# Reshaping a minibinder for the cysteine metabolism repressor

The target is the cysteine metabolism repressor from Bacillota.

Target sequence: MRISTKGRYALMVLIDLAEQGQEKPVSLRSVAERQGISEKYLEGIVARLVAADLVDSIRGKYGGYRLSKAPEEYTIIEILLATEESMAIISTLDEGVSTDAVINERTVGFWAGLQNYIHDYLGSVTLQDVIDGTYAKLDTKYDNWDGSI

Starting binder: SEAMALAARIASAIRAIDVELVRKKVKEFINNPKFDGYLGKAEFIVLAAKEEKAKELTDKEHGELSKLYLSLFRARKEYEARMRQ

Folding the sequences together gives this model.
Amino acid sequence: MRISTKGRYALMVLIDLAEQGQEKPVSLRSVAERQGISEKYLEGIVARLVAADLVDSIRGKYGGYRLSKAPEEYTIIEILLATEESMAIISTLDEGVSTDAVINERTVGFWAGLQNYIHDYLGSVTLQDVIDGTYAKLDTKYDNWDGSI
Amino acid sequence: SEAMALAARIASAIRAIDVELVRKKVKEFINNPKFDGYLGKAEFIVLAAKEEKAKELTDKEHGELSKLYLSLFRARKEYEARMRQ
């Protein structure tokens, strides 16, 4: 698993849309200008976000894009799943590796546990938490550990 | 086990890019409480199969399979929350 430019820019797009407000559509060109990202590159990312129902596409001369829901209703896991090619900890893109071979490995339970742990963290953090920098607070059950926040 | 056999069938449906069959079998998995202990392994298997086909999926198919994966994820989180009580 690797968080690519697609995942990073998806978060930047969604944060930009959140900060411009949810009532008026935002042009993709304006997001590209504010974030310093190629508009053409963002088109592919936003197409994935629209296909996953995370962003509304509004047609017309004054159309654009807006969040489909409040920032606190997005989890990071759903954003990355929509925009990354893979969120799997073990790559099956290597030649000769199949799902059946992975299922039958003696170590599959170990890798599945690691993947669940990572996905649990990403599912515990909202877009609003990233905006506010409060993602450490969502670890509070883990934070009852030794006196950190 | 019956749960792992169903997980393998979900993986096969993903490899066939048959989103409706995937949806049906994921729902079957989630709706059977006896499979709850296998949800984490099912997530792992489903995601591996999705990665295997990633370059062949349309944006819509990718989005739909991602939502079906999330339904397994959410079912596991709900199960774990019940078990902590």

All structures here are modeled, so every effect on binding is a prediction rather than a measurement.

## Helix 3 and the target's T99 region

What happens with E to R at position 43 and E to M at position 52? In binder helix 3, E43 grazes target Q115 and N116, while E52 hydrogen-bonds to T99 and, through its backbone, to T92. The candidate is far inferior by the score and cannot be placed reliably on the target. Losing a polar anchor or reversing a charge could be responsible.

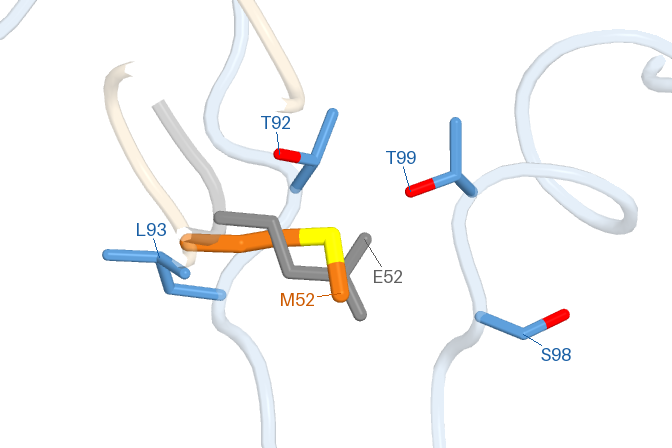
E to M at position 52 near target T92 and T99, with the old side chain gray, the new one orange and target residues blue. The close-ups each come from a single predicted structure, whose polar contacts are dashed; some don't hold up in repeat predictions, and the text doesn't count them.

How about R to V at position 15 with E to K at position 43? R15, in helix 1, forms a salt bridge with target D100, and E43 skims Q115 and N116. This pair scores as inferior. V15 finds no lasting partner and K43 only brushes N116. The missing bridge may matter, although both candidates with a positive charge at 43 also decline.

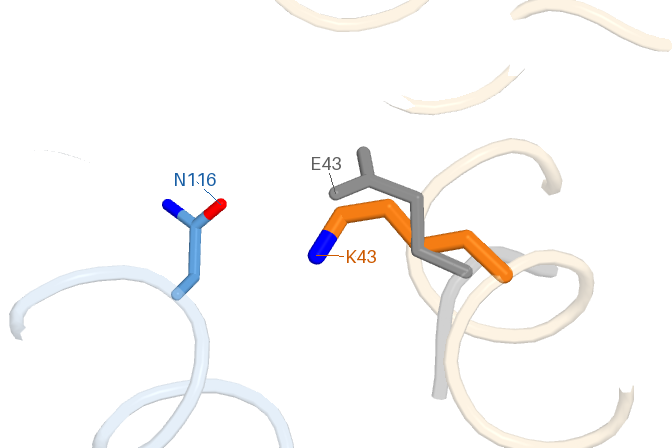
E to K at position 43 beside target N116.

What does A to L at position 48 do? The binder's alanine offers a backbone hydrogen bond to target T92. Leucine proves superior by the score and enters the parent sequence. It nestles against target I90, T92, T99 and V102, its backbone now bonds to T99, and binder G40 gains a backbone bond to N116. The larger side chain probably fills a partly hydrophobic hollow that alanine leaves open.

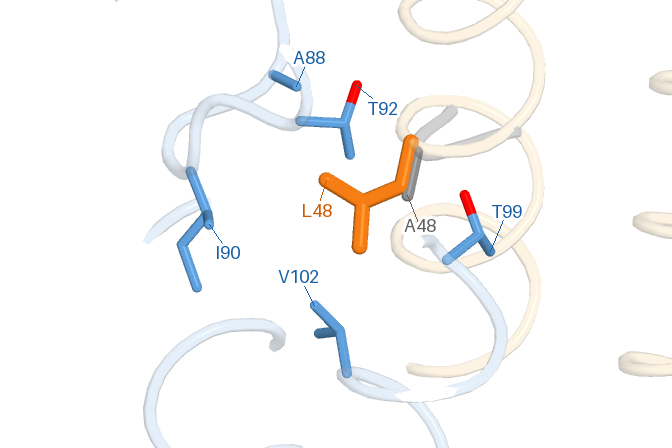
A to L at position 48 among target A88, I90, T92, T99 and V102.

## Helix 4 and the 51–53 patch, with the loop contacts of helix 3

Does K to Y at position 67 change anything? This helix 4 lysine pairs with target D53. The score stays about level, and the parent sequence stands. Y67 makes no consistent contact, while binder E51 picks up a hydrogen bond to T92. The salt bridge appears dispensable.

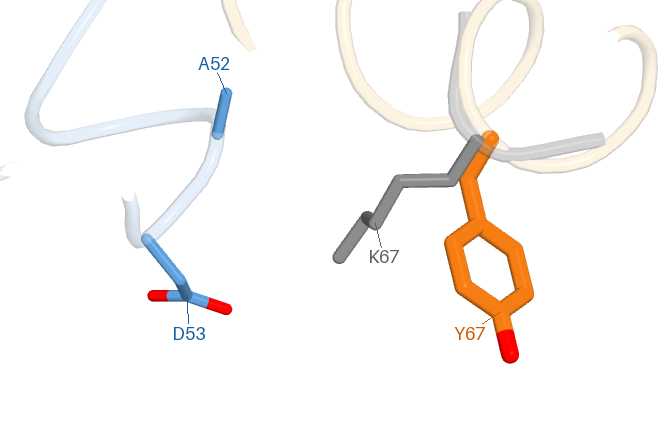
K to Y at position 67 near target A52 and D53.

And K to I at position 60, on the same helix? The lysine just reaches target A51. Candidate and parent sequence are comparable by the score, so lysine stays. I60 does rest against A51, but that small nonpolar contact seems to add little.

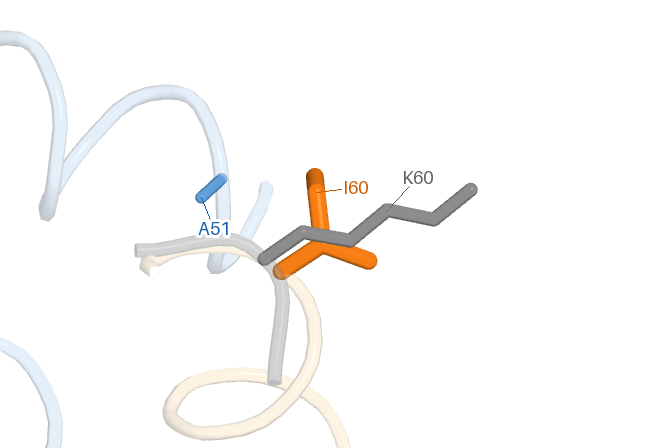
K to I at position 60 beside target A51.

What follows from E to D at position 51? Binder E51, in helix 3, hydrogen-bonds to target S86 and lies against S86 and S91. The result is far inferior by the score, with no dependable bound arrangement. Aspartate keeps the charge but is one carbon shorter, suggesting that reach into this loop is crucial.

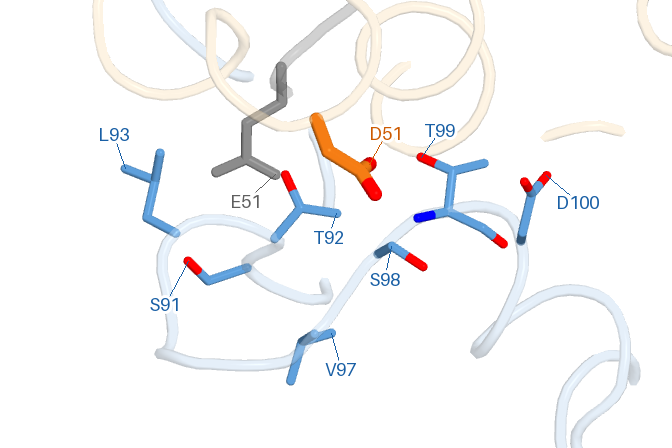
E to D at position 51, overlaid on the earlier pose, near target S91, T92 and L93.

How does A to V at position 49 fare alongside K to R at position 67? Binder A49 touches target T99 and bonds to it through the backbone, and K67 bridges to D53. The score hardly moves, and neither is kept. R67 preserves the bridge and adds hydrogen bonds to the backbone of target A51 and A52. V49 only grazes T99, which binder R15 and E52 now contact, and the G40 bond disappears. Gains and losses may cancel.

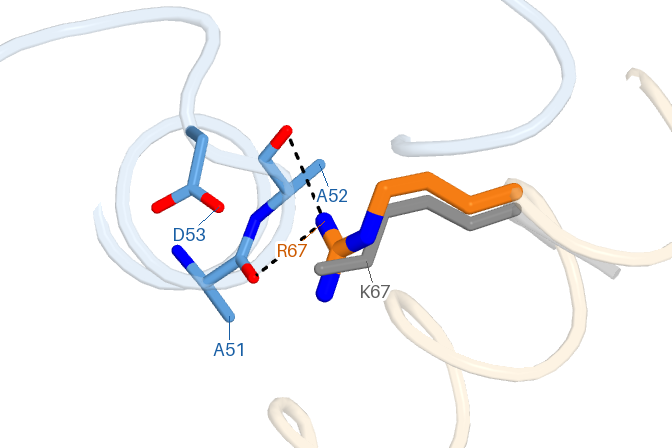
K to R at position 67 with target A51, A52 and D53.

Does shape matter for L to I at position 48? The leucine contacts target I90, T92, T99 and V102, with a backbone bond to T99. By the score the two are about equal, and leucine remains. I48 retains only the packing against T99 and V102, so hydrophobic bulk there may count more than exact branching.

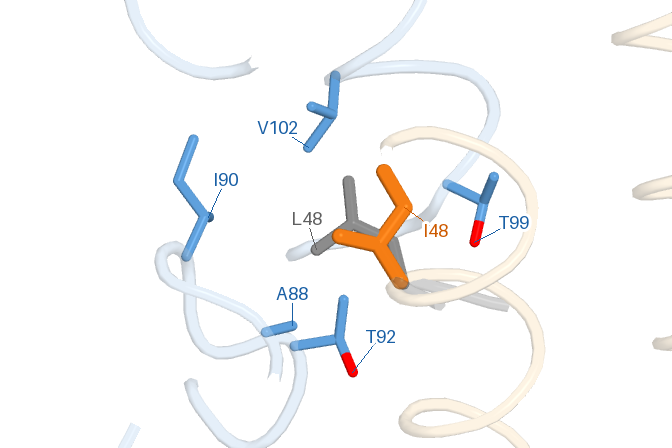
L to I at position 48 amid target I90, T92, T99 and V102.

What about A to S at position 54, in helix 3? The alanine lightly touches target E85. This candidate roughly ties with the parent sequence and is set aside. Serine stays just as marginal, apparently finding no use for its hydroxyl, though binder E51 gains a bond to T92.

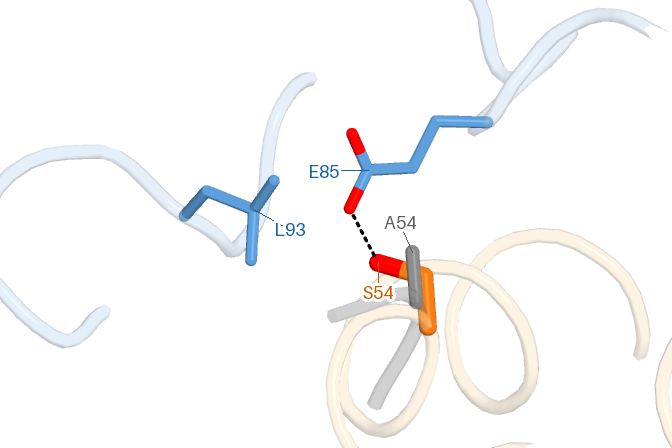
A to S at position 54 near target E85 and L93.

What comes of E to L at position 51 with H to Q at position 62? Binder E51 engages target S86 and S91. H62, in helix 4, lies against target R48 and A82, hydrogen-bonding to R48 and the backbone of A82 and E84. The score marks this candidate far inferior, and its placement is uncertain. Leucine cannot make E51's side-chain hydrogen bond, a likely cause given the aspartate result, but Q62 may contribute.

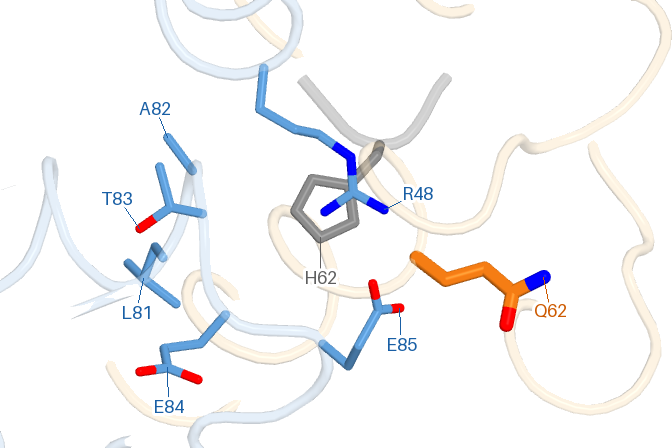
H to Q at position 62, overlaid on the earlier pose, near target R48, A82 and E84.

## Along the target's helices

What is the effect of K to S at position 41 and K to I at position 77? K41, in helix 3, brushes target G109 and A112, while K77, in helix 4, lies against D120 in a salt bridge. The score is essentially unchanged, and both lysines stay. S41 loses touch and I77 scarcely meets D120. The binder's R15 bridge and G40 bond also vanish, and its E64 nears the like-charged D53. The contacts do not explain why this costs so little.

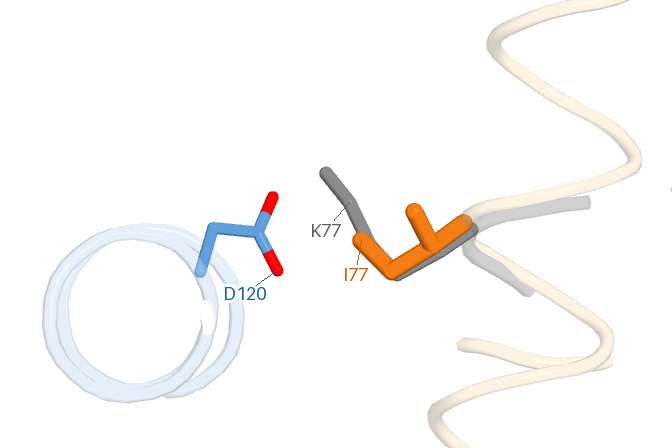
K to I at position 77 beside target D120.

How do M to R at position 4 and G to A at position 63 perform? M4, in helix 1, skims target I103, and G63, in helix 4, skims target A51 and A52. Together they are superior by the score, and both join the parent sequence. R4 leans on I103, A63 fits against both alanines, and binder K67 now touches A52. Closer packing and alanine's preference for helices could both help, but the credit is shared.

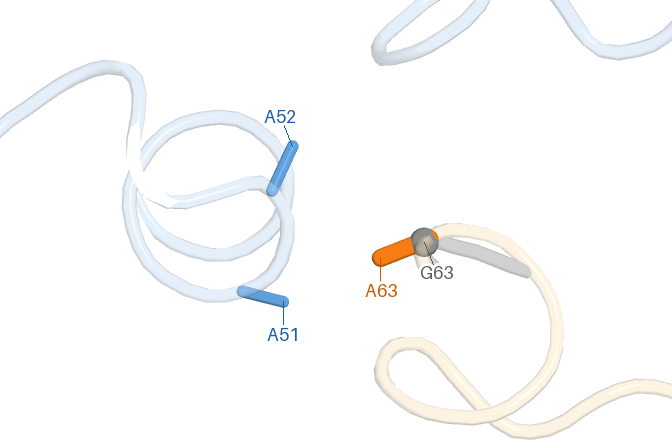
G to A at position 63 against target A51 and A52.

What about F to L at position 44 with H to F at position 62? F44, in helix 3, contacts target I89, I90, V102, V108, W111, A112 and Q115. H62 packs with target R48 and A82 and hydrogen-bonds to R48 and the backbone of L81 and A82. The score rates this candidate superior, making it the parent sequence. L44 keeps only W111, A112 and Q115, while F62 gives up the hydrogen bonds and lies across R48, A82 and E85. Binder K41 gains V108 and G109, and L48 gains A88, though G40, D59 and Y69 lose some contact. A smaller residue at 44 may let helix 3 settle, or the phenyl ring may suit its site; neither is tested alone.

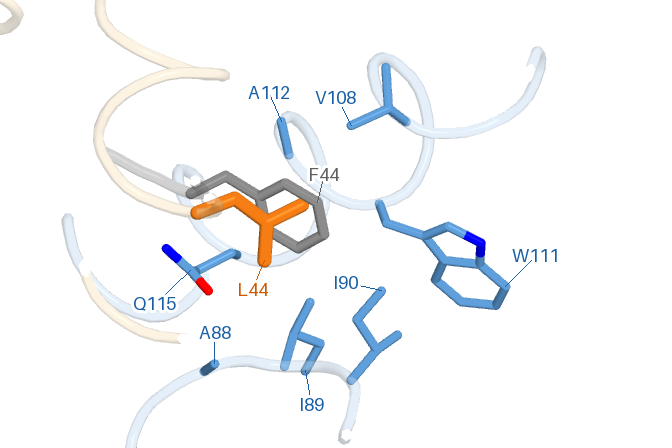
F to L at position 44 with target I90, V108, W111, A112 and Q115.

What happens with L to Y at position 47 and S to W at position 66? L47, in helix 3, sits against target M87 and A88. S66, in helix 4, touches L81 and bonds to its backbone. The pair comes out far inferior by the score, leaving no trustworthy model of the complex. Either large ring could crowd an already close fit.

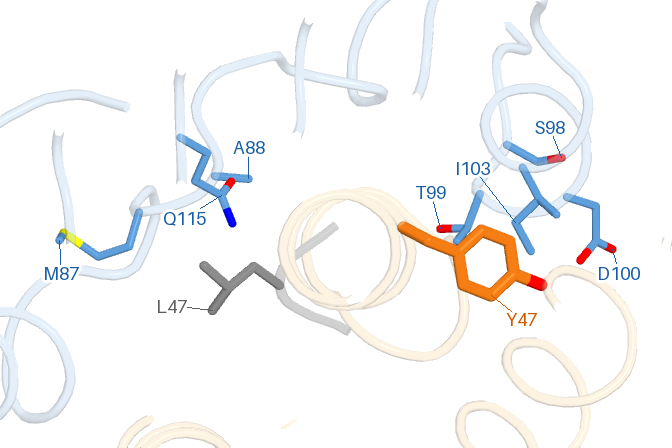
L to Y at position 47, overlaid on the earlier pose, near target M87 and A88.

## Helix 1 and the D100–I103 surface

Does A to W at position 8 make a difference? The binder's alanine only grazes target I103. The outcome is about even by the score, so alanine is retained. W8 does cover I103, but binder R4 and I45 already touch it, perhaps leaving little to gain.

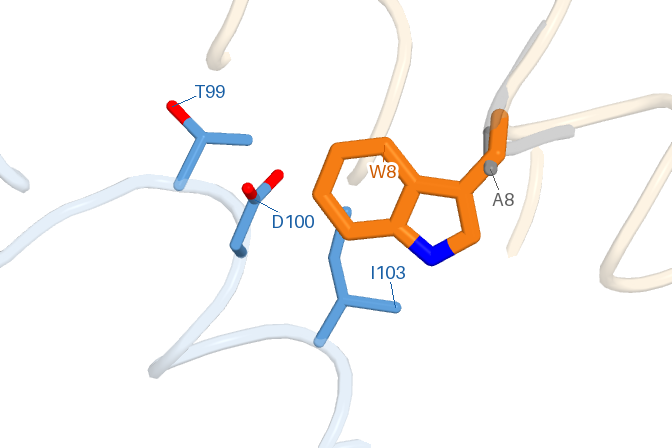
A to W at position 8 near target T99, D100 and I103.

How does R to Y at position 15 do with K to M at position 60? R15 bridges to target D100, and K60 just meets target A51. The candidate is inferior by the score and is dropped. Y15 hydrogen-bonds to T99 instead, M60 rests on A51, and binder I45 and E52 gain contacts with T99, with E52 also bonding to T92. Since isoleucine at 60 is neutral, losing arginine is the likelier cause, although an earlier candidate keeps R15, loses its bridge and holds level.

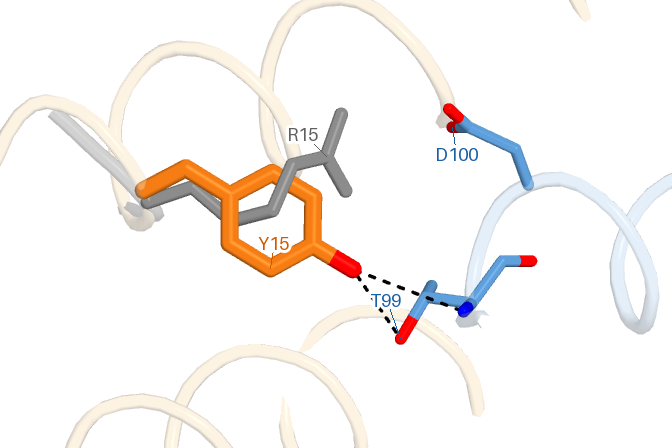
R to Y at position 15 near target T99 and D100.

## What the target wants

The best design carries R4, L44, L48, F62 and A63. It is far superior to the start by the score, and its interface is predicted with confidence.

Final binder: SEARALAARIASAIRAIDVELVRKKVKEFINNPKFDGYLGKAELIVLLAKEEKAKELTDKEFAELSKLYLSLFRARKEYEARMRQ

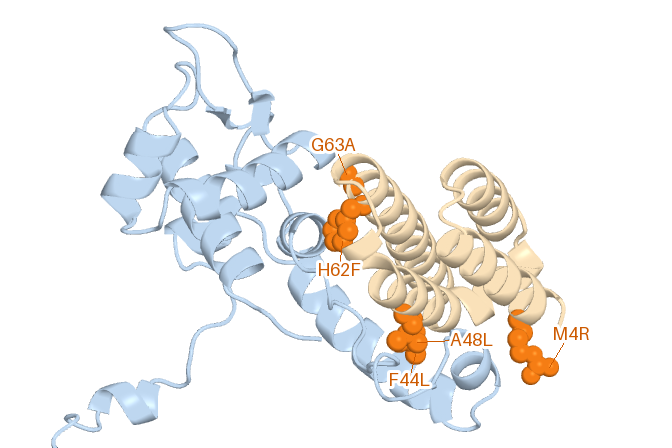
The final complex, with the target pale blue, the binder pale orange and side chains that differ from the start as orange spheres.

The predictions favor a binder held mainly by helices 3 and 4. On helix 3, they favor leucine or isoleucine at 48 near target T99 and V102, glutamate at 51 reaching S86, and leucines at 44 against W111 and at 47 against M87. On helix 4, they favor phenylalanine at 62 across target R48 and A82, alanine at 63, and serine at 66 beside L81. Binder Y69, L70, F73 and R76, all untested, extend the modeled interface over target L81, H119 and D120. Helix 1 contributes arginines at 4 and 15, facing I103 and D100. Among these preferences, only those at 48 and 51 rest on single substitutions.

The predictions argue against shortening binder E51 and, less directly, against making it nonpolar, replacing R15, pairing a positive charge at 43 with loss of E52, or putting large rings at both 47 and 66. Added contact at binder positions 8, 60 or 67 brings no clear predicted gain.